Minibinder mutants against a SnoaL-like domain-containing protein

The target was a SnoaL-like domain-containing protein from Actinomycetes.

Target sequence: MTTTATPVLARWFEYMDSDDPDRVLTMITDDFVMSVQFSRGGGASTEFVGDRAALIGYLAQREKSTLVHHLDAGAVVDGHELVLGRTTRDGAFEASFNASAQVDADGRVRRLLIARTPELSFAR

Starting binder, the first reference: SDFDRLFDRLMARFDRQVPDSTEEDRRIFAYIEKNRDQYRGLSPEQLERLFENMKNILRRLRER

The predicted pose of the binder on its target:
Amino acid sequence: MTTTATPVLARWFEYMDSDDPDRVLTMITDDFVMSVQFSRGGGASTEFVGDRAALIGYLAQREKSTLVHHLDAGAVVDGHELVLGRTTRDGAFEASFNASAQVDADGRVRRLLIARTPELSFAR
Amino acid sequence: SDFDRLFDRLMARFDRQVPDSTEEDRRIFAYIEKNRDQYRGLSPEQLERLFENMKNILRRLRER
């Protein structure tokens, strides 16, 4: 799961997959803003856009599950971590996702963009 | 709509269940209310869980 190319996003998803995902709240800057988009298929989607309160809302809507984030590829460009990943549930493919994070000098996330869809797989 | 009625009911309940609300709590309440459309895709059961989970998160943050 972990890639050495994107250590902050790797920790983010380690926390998100853990029994205490609220720890991601320790990883954000005071001016943090996020956008997370979920495609449900058939042209339907849900978005979470905002700051710390939006992240709390996003954490609150998540169900305890066997969901696991796999960071399949990553790169760092000018303080931005970029990830191509996928999620599995009970070991079965659930969705592909992109994640981009602007990371400050202290290793905290200032900006986070995630888009995910179940309708496209990059796996062989 | 049925969603709006349920959301309003849950929002009012959530507000009462967070005693001694802080300024941060009120900002979160305001954000959730302002952005209710973000949750319109949730089932009633998921919406119920959303508000219960928010309450638990805020409680845990106070304990840290």

All structures and binding effects described here were inferred by computation, not observed in experiments.

The first mutant combined N53F and L58I in binder helix 4. N53 had rested on target A60 and hydrogen-bonded to its backbone, while L58 had no regular target contact. The mutant was predicted to bind far worse than the reference. It could not be placed reliably on the target. A phenylalanine side chain cannot supply that hydrogen bond, which may have contributed, but the two edits were not separated.

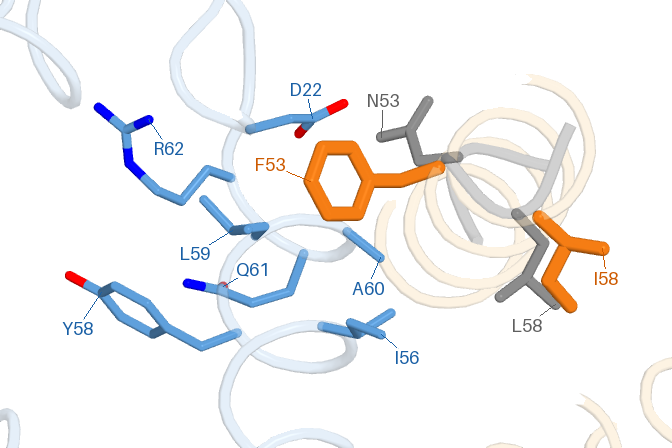
N53F and L58I laid onto the reference pose near target L59, A60 and Q61, with old side chains gray, new ones orange and target residues blue. Only one of the repeated predictions is pictured each time, with dashes for its possible hydrogen bonds; the text counts only contacts that most of the models share.

L42H changed a binder loop residue with no consistent partner on the target. Introducing it left the predicted affinity about unchanged, and the starting design remained the reference. H42 only grazed target Q61, and binder I57 added contact with target I56. The loop position was probably too peripheral for this swap to matter.

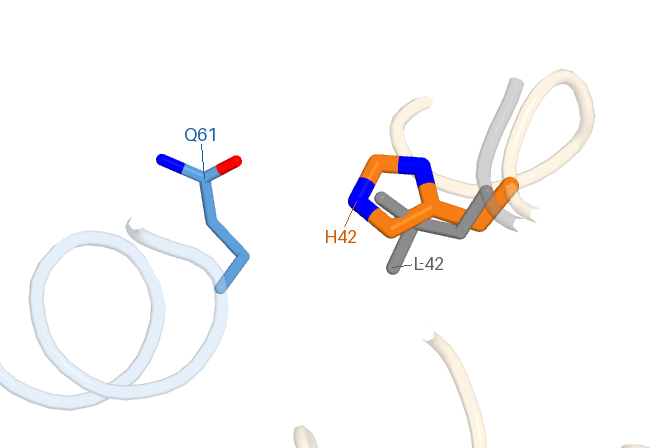
L42H near target Q61, with the old binder laid onto the new pose.

L50H and L61V replaced two helix 4 leucines, the first lying against target A60 and Q61, the second against target L25. Modelled binding moved downward relative to the reference. No dependable pose emerged. A more polar residue at 50 or a shorter one at 61 could each have weakened the nonpolar packing.

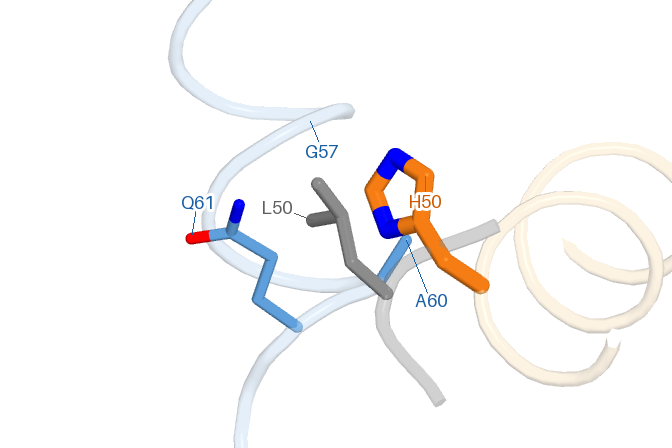
L50H beside target G57, A60 and Q61.

The next mutant paired Q38F with R62K. Binder Q38, in helix 3, had leaned on target F48, whereas R62, in helix 4, had no lasting contact. The computed binding call was a loss. The binder's placement was uncertain, so there was no evidence that the new ring stacked on target F48, and the contacts offered no explanation.

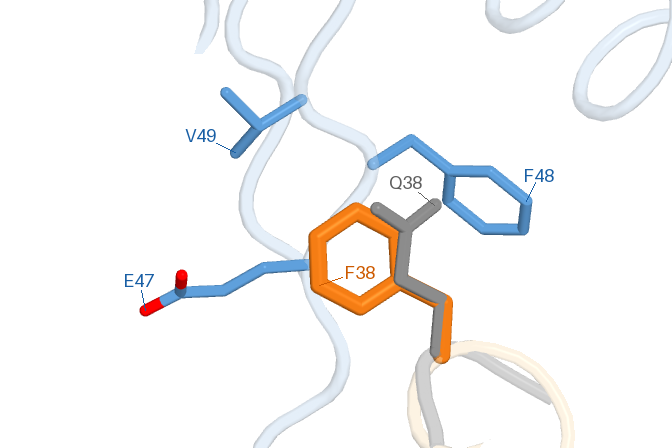
Q38F laid onto the reference pose near target E47, F48 and V49.

Q38F was then combined with N53V, altering both the contact with target F48 and the hydrogen bond to target A60. This mutant was predicted to engage the target less strongly than the reference did. Its pose was unresolved. Valine lacks asparagine's hydrogen-bonding amide, but either edit could have been responsible.

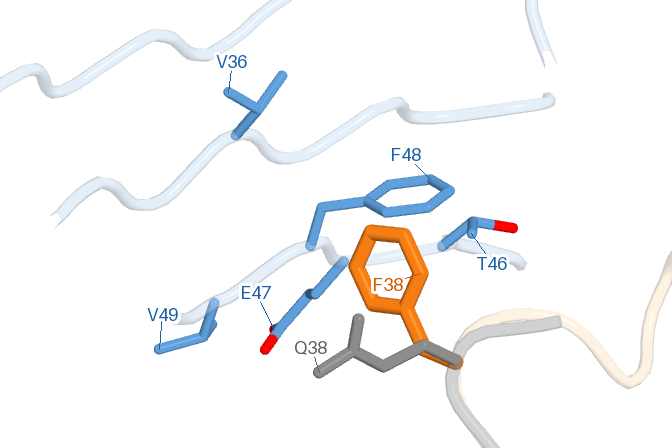
Q38F laid onto the reference pose near target V36, T46, E47, F48 and V49.

N53L alone replaced the binder asparagine bonded to the backbone of target A60. By prediction, this mutant bound worse than the reference. It had no trustworthy pose. Leucine is similar in size but nonpolar, so loss of the hydrogen bond was a likely cause, consistent with the phenylalanine and valine mutants.

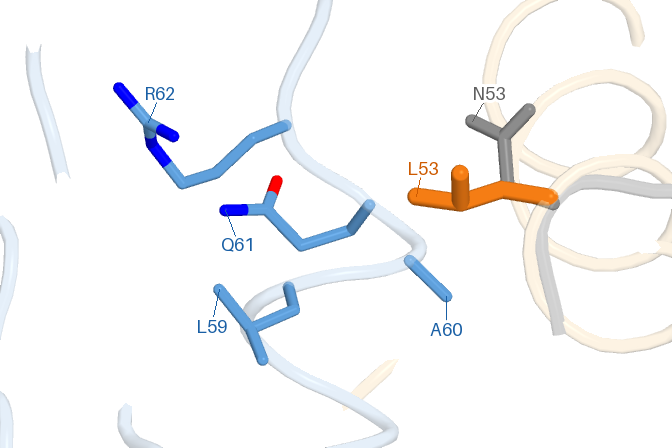
N53L laid onto the reference pose near target L59, A60, Q61 and R62.

Y39I and R60Y came together. Binder Y39, in helix 3, had brushed target F48 and G57, and R60, in helix 4, had formed a salt bridge with target D22. Introducing the pair sharply decreased the predicted affinity. No reliable complex was obtained. Removing the positive charge opposite target D22 was a plausible cost, though losing the ring at 39 may also have mattered.

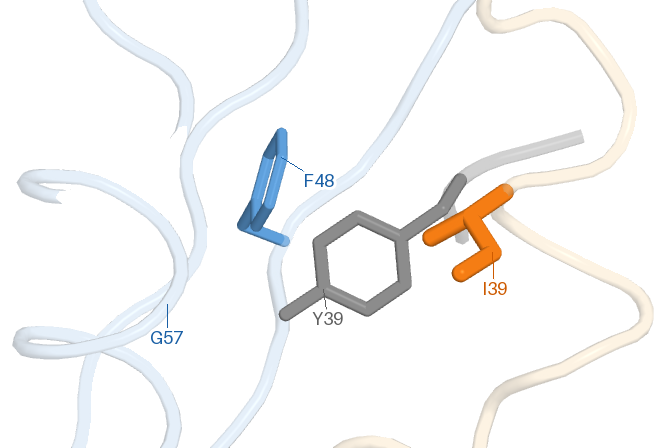
Y39I laid onto the reference pose near target F48 and G57.

I28V shortened a helix 2 side chain that sat against target A53 and I56. Per the model, binding moved upward, and this mutant became the reference. V28 kept both partners, so the contacts did not explain the gain. Valine, still branched and nonpolar but one carbon smaller, may simply have fitted more comfortably against the target helix.

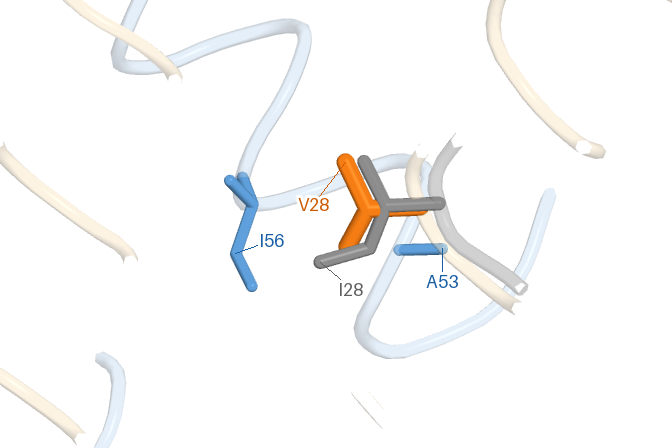
I28V against target A53 and I56.

E24D and R27A, both in helix 2, were made on the I28V background. E24 had touched target R52 and I56 and formed a salt bridge with R52, while R27 had only skimmed target A53. The predicted binding call was a gain, and both edits were carried forward into the reference. D24 retained the packing and salt bridge with target R52 but no longer rested on I56, and binder Q46 lost a hydrogen bond to target E63. These contacts did not account for the improvement. A shorter acid might hold the bridge with less loss of freedom, or removing R27 might ease repulsion from target R52.

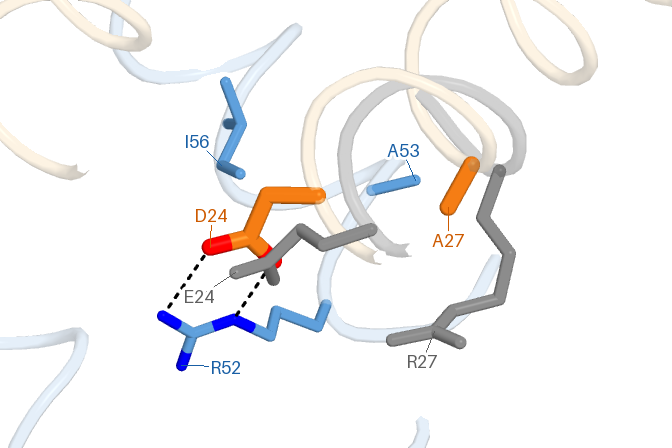
E24D and R27A near target R52, A53 and I56.

L50R and I57G altered helix 4, where L50 had covered target A60 and Q61, and I57 had nestled against target D22, L59 and A60. In the model, the mutant engaged the target far less strongly than the reference did. R50 hydrogen-bonded to target Q61, but G57 scarcely reached A60. Packing rearranged around binder D24, Y31 and N53, and N53 lost its hydrogen bond to the target backbone. Giving up two nonpolar side chains probably outweighed the new bond, and glycine may also have loosened the helix.

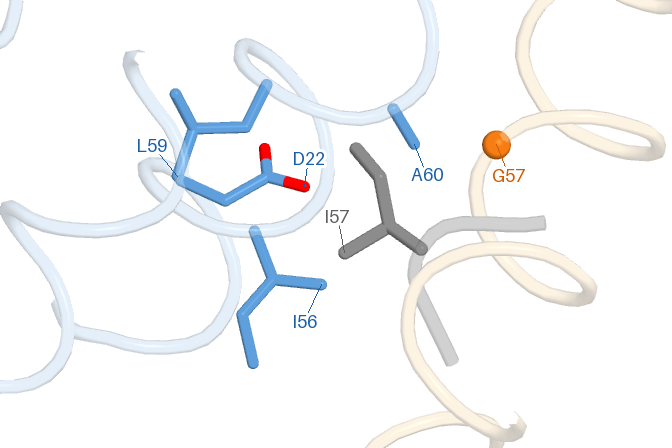
I57G near target D22, I56, L59 and A60.

M54F and I57L changed two helix 4 residues that met at target A60, with I57 also touching D22 and L59. The mutant was expected to bind far worse than the reference. F54 added target G57 to its contacts, and binder L57 and L61 both reached target I56. However, binder V28 came off target A53 and binder L50 came off target A60. The altered bulk and branching may have kept neighboring side chains from seating.

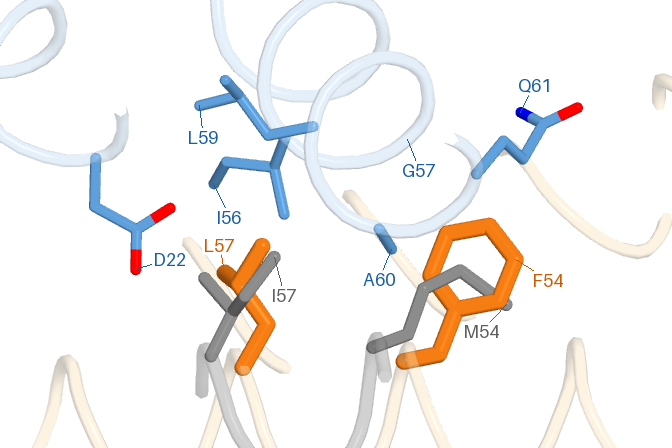
M54F and I57L near target D22, I56, G57, L59 and A60.

Y31E was paired with L50Y. Binder Y31, in helix 2, had lain across target A53 and A54, and L50 across target A60 and Q61. Introducing these edits decreased the computed affinity. E31 still touched both alanines but sat near the similarly charged target D51, while Y50 spread over target G57, A60 and Q61. Charge repulsion was a reasonable explanation, although a cost from the larger residue at 50 could not be excluded.

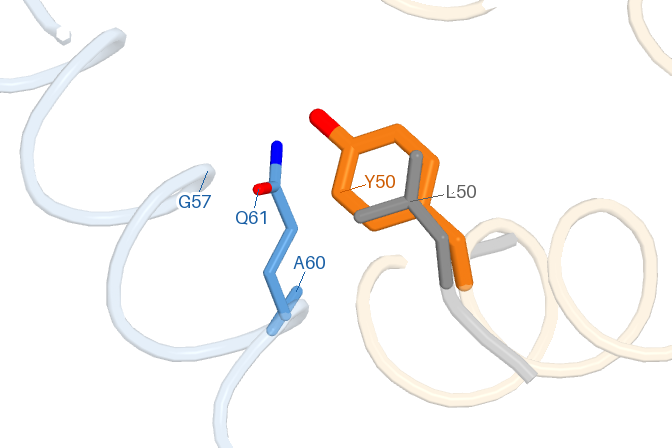
L50Y against target G57, A60 and Q61.

I57S alone replaced the binder isoleucine that contacted target D22, L59 and A60. Modelled binding moved steeply downward from the reference. S57 hydrogen-bonded to target D22 but lost the packing, while binder L61 picked up target I56. A small polar side chain apparently could not stand in for nonpolar bulk here, in line with the earlier glycine mutant.

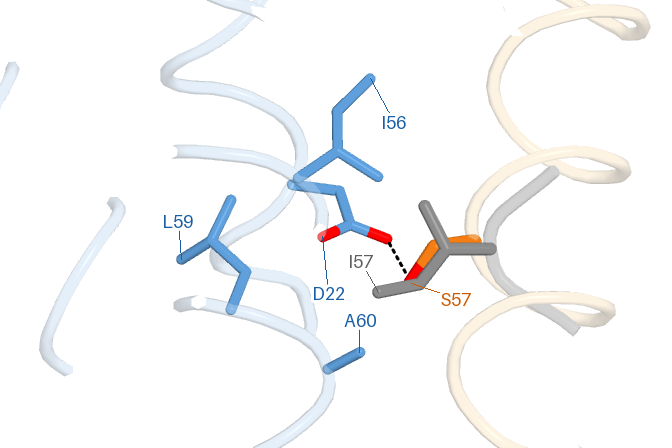
I57S near target D22, I56, L59 and A60.

Q38P put proline in place of the helix 3 glutamine that rested on target F48. The computed binding call was a large loss. The mutant had no well-defined position on the target. Proline restricts the backbone and lacks an amide hydrogen, so it may have distorted helix 3 in this sequence context.

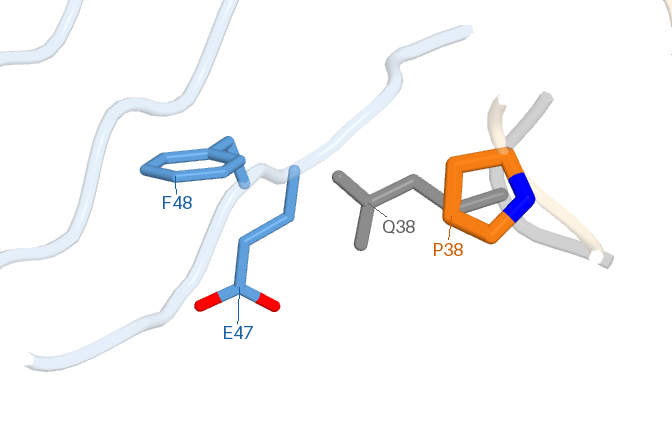
Q38P beside target E47 and F48.

Q38F and M54Y placed aromatic rings at binder positions that had touched target F48 and A60, respectively. The mutant was predicted to engage the target far less strongly than the reference did. The binder shifted: F38 lay against target S100, R111 and L113, with a backbone hydrogen bond to R111, while Y54 touched target L82 and hydrogen-bonded to S100. The rings may have fitted the original site poorly, though neither was tested alone.

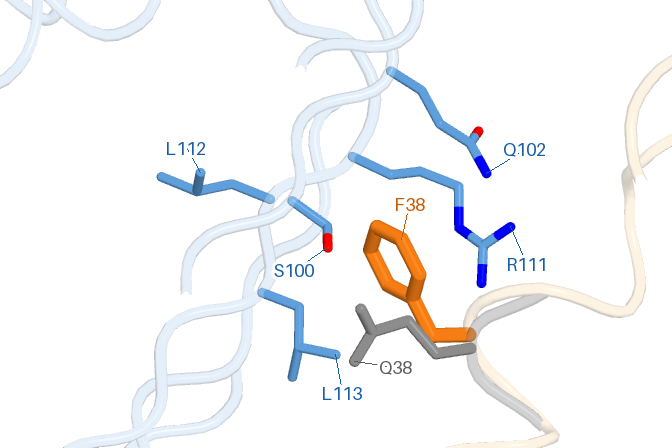
Q38F near target S100, R111 and L113, with the old binder laid onto the new pose.

F29K was combined with Q38P. Binder F29, in helix 2, had no persistent target contact, and Q38 had leaned on target F48. This mutant was predicted to bind far better, and it became the reference. K29 likewise made no regular contact, and P38 stayed against target F48. Neighboring binder Y39 now settled onto target F48, G57 and Q61. Since Q38P alone had fared far worse on the same background, the gain depended on F29K, though F29K alone was not tested. Together the edits may have adjusted helices 2 and 3 so that Y39 seated more fully.

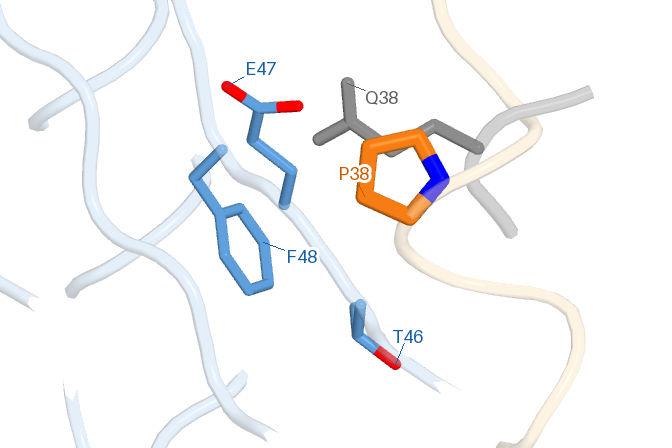
Q38P near target T46, E47 and F48.

The best design overall carried E24D, R27A, I28V, F29K and Q38P. It ranked far above the start in predicted binding, and its interface was modelled with confidence.

Final sequence: SDFDRLFDRLMARFDRQVPDSTEDDRAVKAYIEKNRDPYRGLSPEQLERLFENMKNILRRLRER

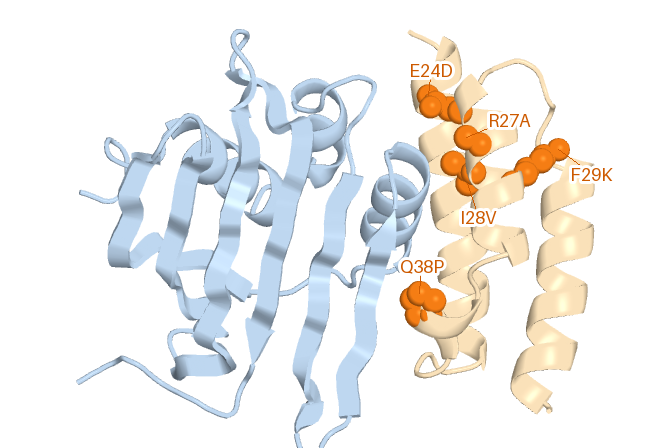
The final complex, with the target pale blue, the binder pale orange and side chains that differ from the start as orange spheres.

The predictions favored a binder that covered the target helix from A53 to Q61 with closely fitted, largely nonpolar side chains. In binder helix 2, that meant a small branched V28 on target A53 and I56, and an aromatic Y31 on A53 and A54. In helix 4, it meant L50, M54 and I57 around target A60, with L61 on target L25. In helix 3, P38 met target F48 but was favored only alongside K29, while Y39 supplied both ring packing and a hydrogen bond to the backbone of target G57.

The favored polar contacts were an asparagine at binder 53 for the backbone of target A60, an acid at 24 for target R52, and arginines at 49 and 60 for target E63 and D22. The predictions argued against nonpolar replacements at binder 53, tiny side chains at 57, and proline at 38 on its own. On the weaker evidence of paired edits, they also disfavored aromatic rings at 38 or 54, an acid at 31, replacing L50, and removing the charge at 60. Added contacts did not help in mutants that also gave up existing packing.